# Binder substitutions against a DUF4365 domain-containing protein

The target is a DUF4365 domain-containing protein from Thermomonosporaceae.

Target sequence: MTPGGEASRFVDRRNHQGGYGEAFVRVLVAAAGLRLAKPEPDLDGIDFCLWPDRVGSLRGARSVPINVQVKSDSVADEDATHWRYRLEVPHFNALADPETVFPTYLFLVVVPRDVDEYAMATPDGMLLRRAAYWHSLQGKDLITDAAKGAKKRVCVPKANLLTVDSLRTLVSAPHTRVEAS

Starting binder: GPIILRLRLKVPGEPDRTLVVDVSRREEGGRVIYDVDVYPNEDAKRPSLILGMNEDELRNFIANLRAAFNS

Predicted complex (target, then binder):
């Protein structure tokens, strides 16, 4: 990454990448029948608050609103079972905070390196590349002594594919698990 | 603006923690906006989440909260 050339294009691509990742999530949220609000921008790292479009529209007796931090990643650092992502410590702590007002999740959107590969529209539909994954850091120890600008590596399970169905489950998950057990 | 609605919501599985939701109303550019401030507990001095909504969004959000936390 060179300043003045690649760094300049990288900054522009970072804004484009983030906007695409956010749109990817918005499509899934709309398809899932959820409402979405953007919290005040000065709050640590939460991009969306999601809740059902209608009371009782999801399976289960209760649907708790959830908070979501969205990250887009084109590096594609992975092993067989997980995506690895380096998360800024303040954002990690916001996701791990035991005093969260609502269940809070990381949504990792894995996107192509080439922005021209983001979307392909055809008469039969639109393919949005590549996939999003959810992850909960609830219950992880907060990092209180990290250097400024430090990052924490998180491992996002590939099994946690974000789909219309899994997104609906996340909004209902605490109610569904509690009631099922 | 002044608080027009305050909800106290018991957190499931945490008997000593109650979420507080304050709703206030303001006008911006000729439109009514409702500010929804969510506090993680009764002692919190600052909200953990601040959302702006129109009236329809607010009614749906509050109805969802009441359904989710009134058990």
């Amino acid at each position: 990454m060179t300043p003045g050339g690649e760094a300049s294009r990288f900054v522009d691509r970072r804004n484009h990448q983030g906007g695409y990742g956010e749109a990817f999530v918005r499509v899934l949220v709309a398809a899932a029948g959820l409402r979405l609000a953007k919290p005040e921008p000065d709050l640590d790292g939460i991009d969306f608050c999601l809740w059902p479009d209608r009371v009782g529209s999801l399976r289960g007796a209760r649907s708790v609103p959830i908070n979501v931090q969205v990250k887009s990643d084109s590096v594609a650092d992975e092993d067989a079972t997980h995506w690895r992502y380096r998360l800024e410590v303040p954002h990690f702590n916001a996701l791990a905070d035991p005093e969260t007002v609502f269940p809070t999740y990381l949504f990792l959107v894995v996107v192509p390196r080439d922005v021209d590969e983001y979307a392909m529209a055809t008469p039969d539909g639109m393919l949005l590349r590549r996939a999003a994954y959810w992850h909960s850091l609830q219950g992880k120890d907060l990092i209180t002594d990290a250097a400024k600008g430090a990052k924490k590596r998180v491992c996002v399970p590939k099994a946690n594919l974000l789909t219309v169905d899994s997104l609906r489950t996340l909004v209902s998950a605490p109610h569904t698990r509690v009631e099922a057990s | 603006g002044p608080i027009i609605l305050r909800l106290r919501l018991k957190v499931p599985g945490e008997p000593d923690r109650t979420l507080v939701v304050d709703v206030s109303r303001r006008e911006e550019g000729g439109r009514v906006i409702y500010d929804v401030d969510v506090y993680p507990n009764e002692d919190a001095k600052r909200p953990s989440l601040i959302l702006g909504m129109n009236e329809d969004e607010l009614r749906n959000f509050i109805a969802n909260l009441r359904a989710a936390f009134n058990s």

All structures and binding effects here are computed rather than measured, so they may be mistaken.

## 1. L49E

Q: What happens when the starting binder takes L49E, in strand 4?

A: It is predicted to bind much more weakly. The leucine rests against target P39, N67, V101 and F102, whereas the glutamate variant cannot be placed reliably. Burying a charge in this mostly nonpolar patch is probably costly.

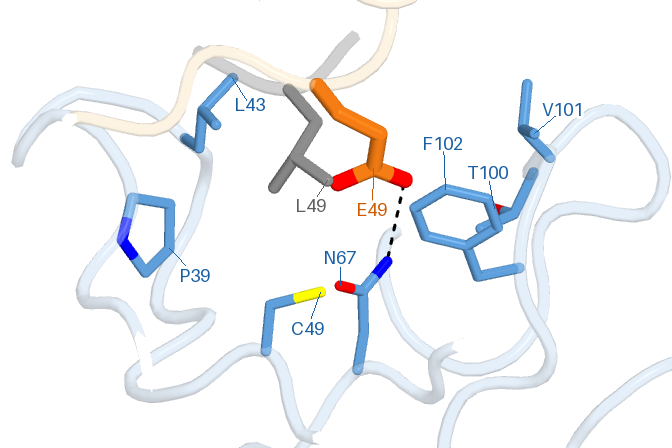
L49E near target P39, N67, V101 and F102, with the old side chain gray, the new one orange and target residues blue. Dashes in these pictures mark polar contacts in a single prediction; some don't hold up in repeat predictions, and the text doesn't count them.

## 2. P12Q

Q: Does the loop substitution P12Q matter?

A: Predicted binding is about the same. The proline has no lasting target contact, and the glutamine's contact with target E179 seems to add little. The starting design remains the running best.

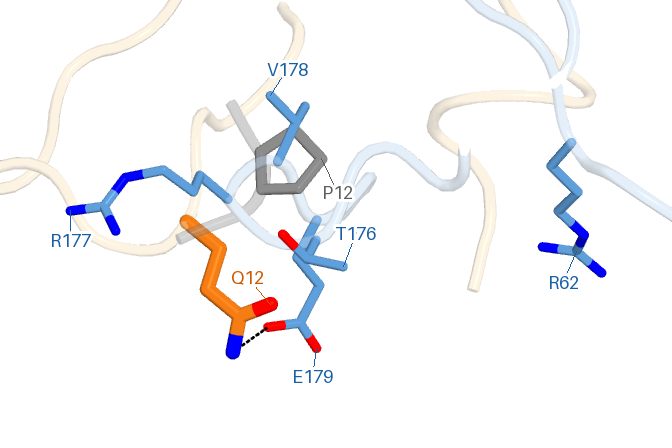
P12Q with target R62, R177 and E179.

## 3. A68T

Q: How does A68T, in helix 1, fare?

A: The variant is predicted to bind more weakly. The alanine touches target V64, and its backbone hydrogen-bonds to target R62. Threonine keeps the V64 contact but bonds to the backbone of target S63 instead, while binder F69 loses V64. The branched side chain may crowd this spot.

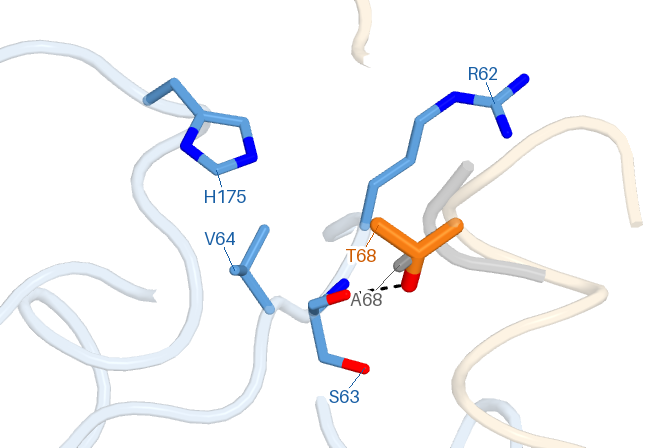
A68T beside target R62, S63 and V64.

## 4. V38Y+N64V

Q: What does V38Y+N64V do, in strand 3 and helix 1?

A: Much weaker binding is predicted. Binder V38 normally meets target V101, and binder N64 meets target W51 and P52. The variant has no dependable bound model, and neither substitution can be blamed alone.

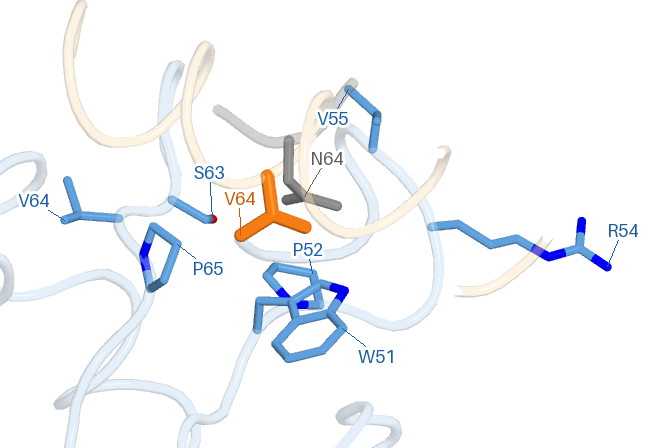
N64V, with the variant overlaid on the earlier design's pose, near target W51 and P52.

## 5. L49Y+F61W

Q: What follows from L49Y+F61W, in strand 4 and helix 1?

A: This variant is predicted to bind much more weakly. Binder L49 and F61 both touch target F102, with F61 also against target W51 and P65. No convincing complex emerges with the larger side chains. Either or both may overfill the space.

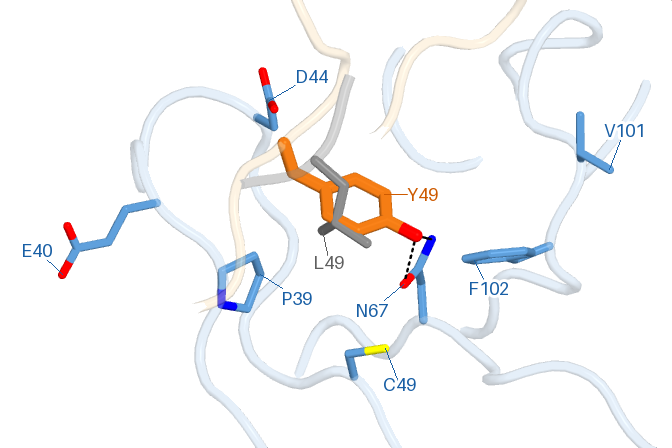
L49Y among target P39, N67, V101 and F102.

## 6. F61I

Q: What is the effect of F61I alone?

A: The design is predicted to bind more weakly. Isoleucine keeps target W51 and P65 but loses F102, and contacts shift elsewhere, with binder P40 leaving target V101. The phenyl ring probably spans this hydrophobic patch better.

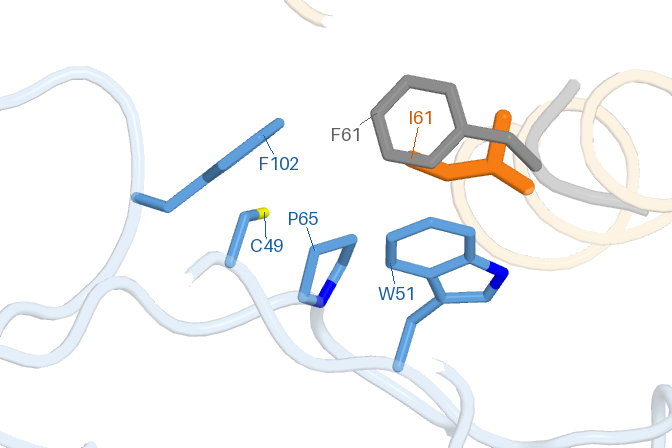
F61I with target W51, P65 and F102.

## 7. P40Y

Q: How does the binder respond to P40Y, in a loop?

A: It is predicted to bind more tightly, and this variant becomes the running best. Proline touches only target V101. Tyrosine lies against target T100, V101 and F102 and hydrogen-bonds to N67, so its ring and hydroxyl seem to suit a nonpolar patch with a polar edge. Binder R17 trades a hydrogen bond to the target T100 backbone for a salt bridge with target E99.

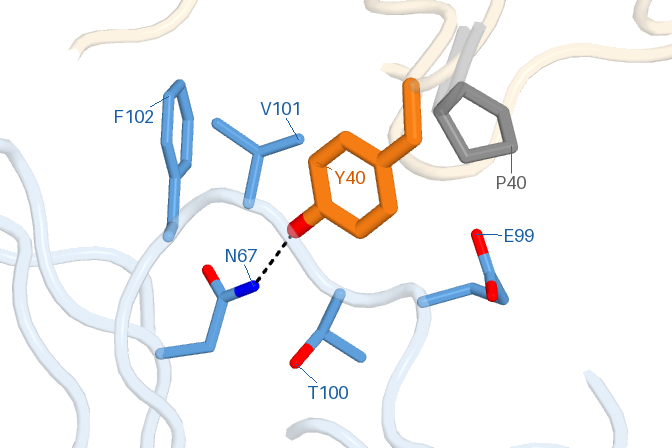
P40Y beside target N67, T100, V101 and F102.

## 8. P12S

Q: With Y40 in place, what does P12S do?

A: The variant is predicted to bind much more weakly. In the running best, binder P12 now touches target H175, while serine leaves the binding mode uncertain. Proline may steady this loop, but glutamine is tolerated in the starting design, so the contacts explain the drop only partly.

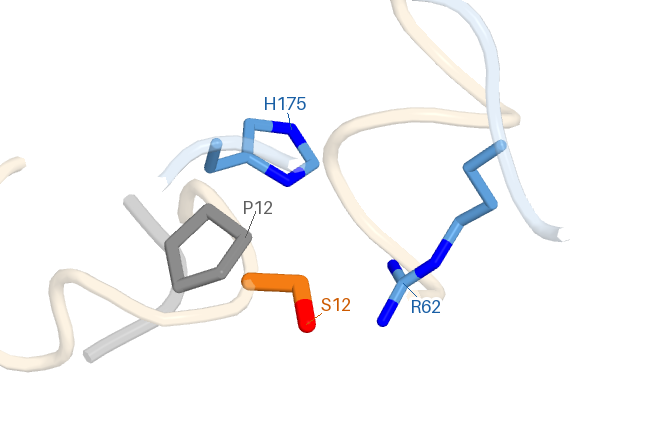
P12S, superimposed on the earlier design's pose, with target R62 and H175.

## 9. N64T

Q: What comes of N64T, in helix 1?

A: Binding is predicted to be much weaker. The asparagine touches target W51 and V55 and hydrogen-bonds to the P52 backbone, but the threonine variant finds no reliable fit. Threonine has less reach and branches close to the backbone, which may suit neither these contacts nor the helix.

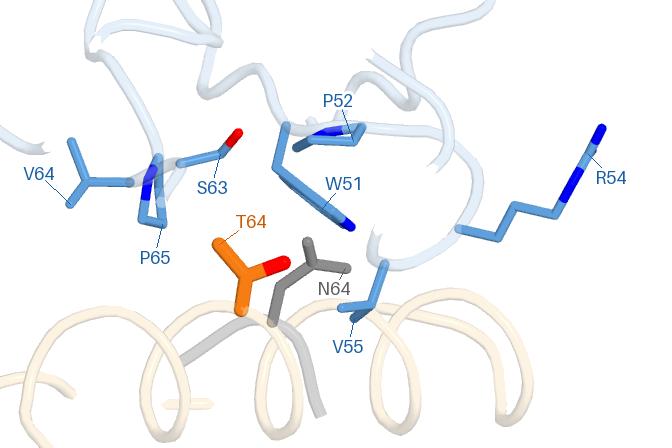
N64T near target W51, P52 and V55.

## 10. N64Q+F69Y

Q: How does the helix pair N64Q+F69Y fare?

A: It is predicted to bind much more weakly. In the running best, binder N64 bonds to the target P52 backbone and binder F69 nestles against target V64, V101 and F102. The variant's placement is unresolved. A hydroxyl may be unwelcome in that greasy patch, but the two substitutions are not separated here.

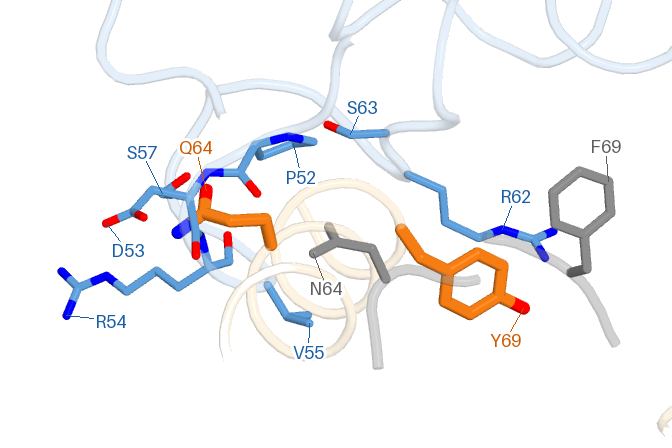
N64Q+F69Y, overlaid on the earlier design's pose, near target P52, V55 and S63.

## 11. N60S

Q: What does shortening a helix 1 side chain with N60S do?

A: The variant is predicted to bind more tightly, so N60S joins P40Y in the running best. The asparagine touches target R35 and hydrogen-bonds to W51 and the D53 backbone. Serine keeps the W51 bond and rests against D53. Binder N64 and A67 gain packing against target P52 and V55 respectively, suggesting that the smaller residue lets the helix settle closer.

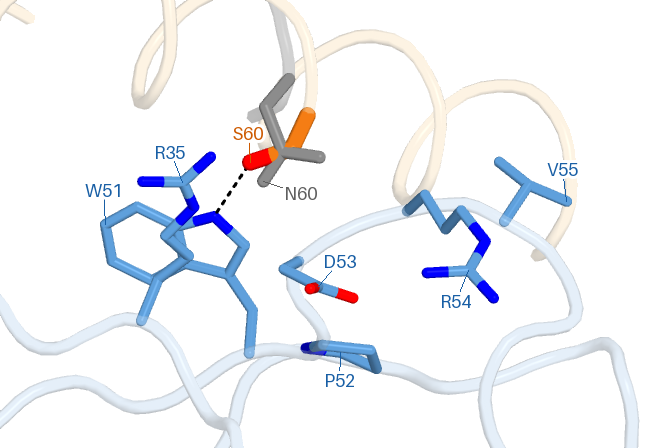
N60S with target R35, W51 and D53.

## 12. A67S

Q: Does adding a hydroxyl to the helix with A67S change anything?

A: Predicted binding hardly moves, and the running best keeps its alanine. Both residues touch target V55, with no new hydrogen bond from serine. Target R177 loses both a salt bridge with binder E14 and a like-charge encounter with binder R17, effects that may cancel.

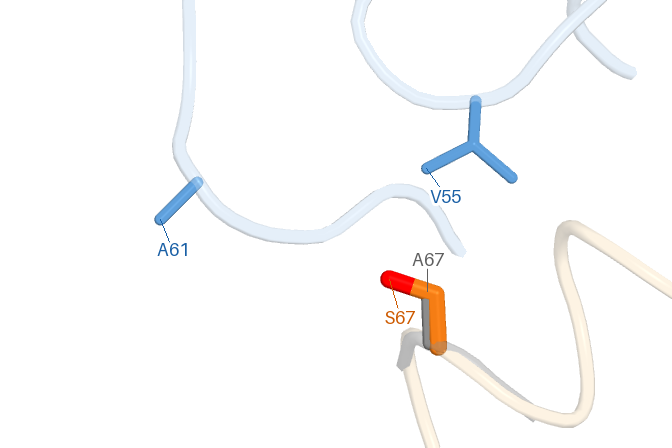
A67S beside target V55 and A61.

## 13. A68G

Q: What happens when A68G removes a methyl group from the helix?

A: The variant is predicted to bind about as tightly and is not carried forward. The alanine's backbone now hydrogen-bonds to target H175, whereas glycine only grazes target R62, S63 and V64. A new hydrogen bond from binder N64 to target S63 may offset the losses, which include the salt bridge from binder E14 to target R177.

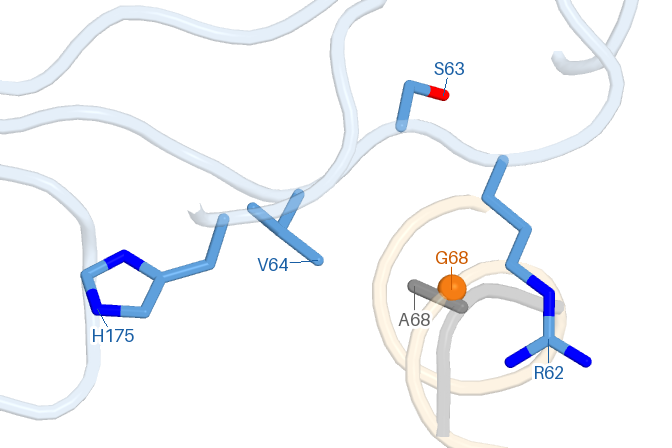
A68G with target R62, S63, V64 and H175.

## 14. S48G

Q: What is the effect of S48G, in strand 4?

A: The design is predicted to bind much more weakly. Neither residue holds a consistent target contact, so direct contacts do not explain this. Glycine may loosen the strand that carries binder L49, I50 and L51. Contacts elsewhere are both gained and lost, with binder V11, P12 and E14 giving up target partners.

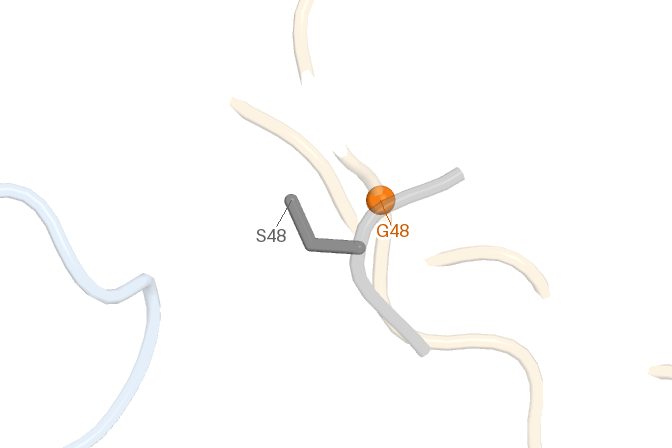
S48G, with no target residue near enough to draw.

## 15. L65E

Q: How does L65E, in helix 1, affect the design?

A: Much weaker binding is predicted. The leucine sits against target P65 and F102, and with glutamate no trustworthy complex is modelled. These nonpolar partners probably cannot compensate a carboxylate for the water it would shed.

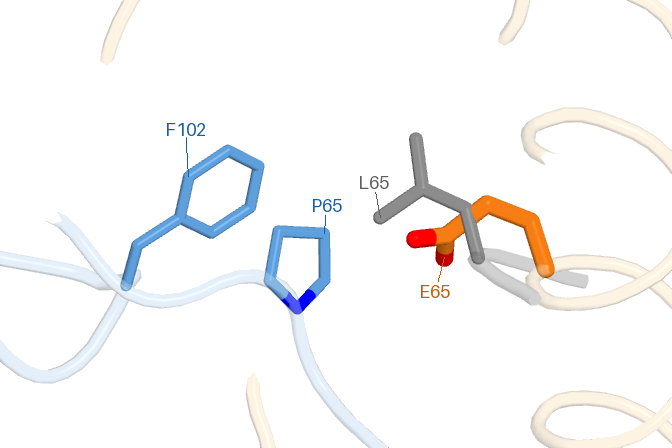
L65E, superimposed on the earlier design's pose, beside target P65 and F102.

## 16. E57D+N64Q

Q: What does the helix pair E57D+N64Q do?

A: The variant is predicted to bind more tightly and becomes the running best. Binder E57 merely touches target R35, while D57 forms a salt bridge with it, as binder D56 now does too. The hydrogen bond from binder position 64 moves from the backbone of target P52 to that of S63, and the glutamine lies against target W51 and P52.

Neither substitution can claim the gain alone. Still, glutamine can evidently fit here, so the drop with N64Q+F69Y may reflect F69Y or the different neighboring residues.

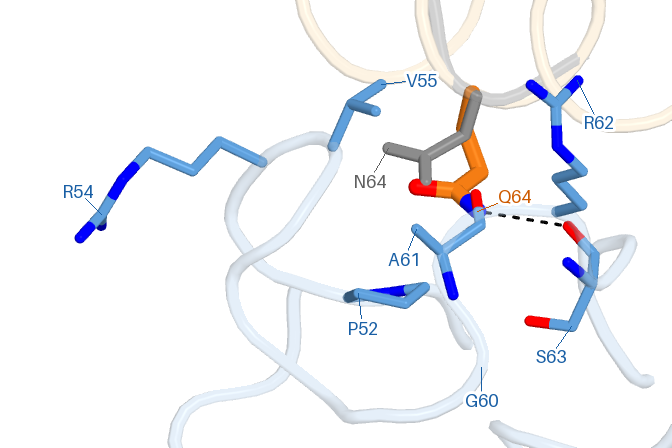
N64Q near target P52, V55 and S63.

## What the predictions favor

The best design overall carries P40Y+E57D+N60S+N64Q. It is predicted to bind much more tightly than the start, with a confidently modelled interface.

Final binder: GPIILRLRLKVPGEPDRTLVVDVSRREEGGRVIYDVDVYYNEDAKRPSLILGMNEDDLRSFIAQLRAAFNS

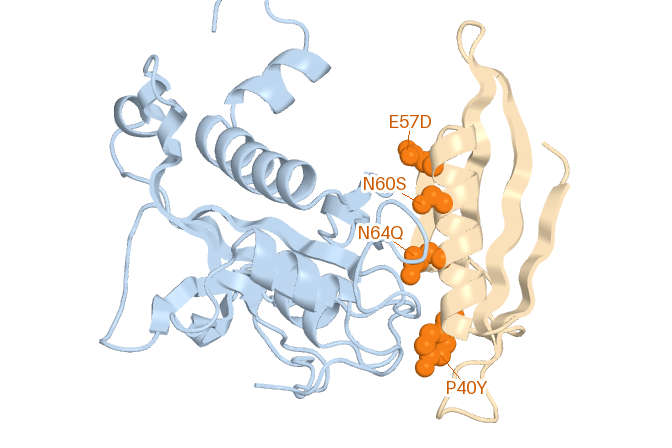
The whole final complex, with the target pale blue, the binder pale orange and side chains that differ from the start as orange spheres.

The predictions favor a hydrophobic center, with binder L49, F61 and L65 gathered around target F102 and together covering P39, W51 and P65. Alongside it, binder I50 makes a backbone hydrogen bond with target E40, and tyrosine at binder position 40 covers the target loop from E99 to V101.

Along the binder helix, they favor a small hydrogen-bonding serine at 60, facing target W51. Aspartate at 57, near target R35, and glutamine at 64, reaching the target S63 backbone, are supported as a pair. Small residues suit binder positions 67 and 68.

In the binder, the predictions argue against negative charge at 49 or 65, isoleucine at 61, threonine at 64 or 68, and enlarging 49 and 61 together. They also disfavor serine at 12 and glycine at 48, where the original residues may help the binder hold its shape.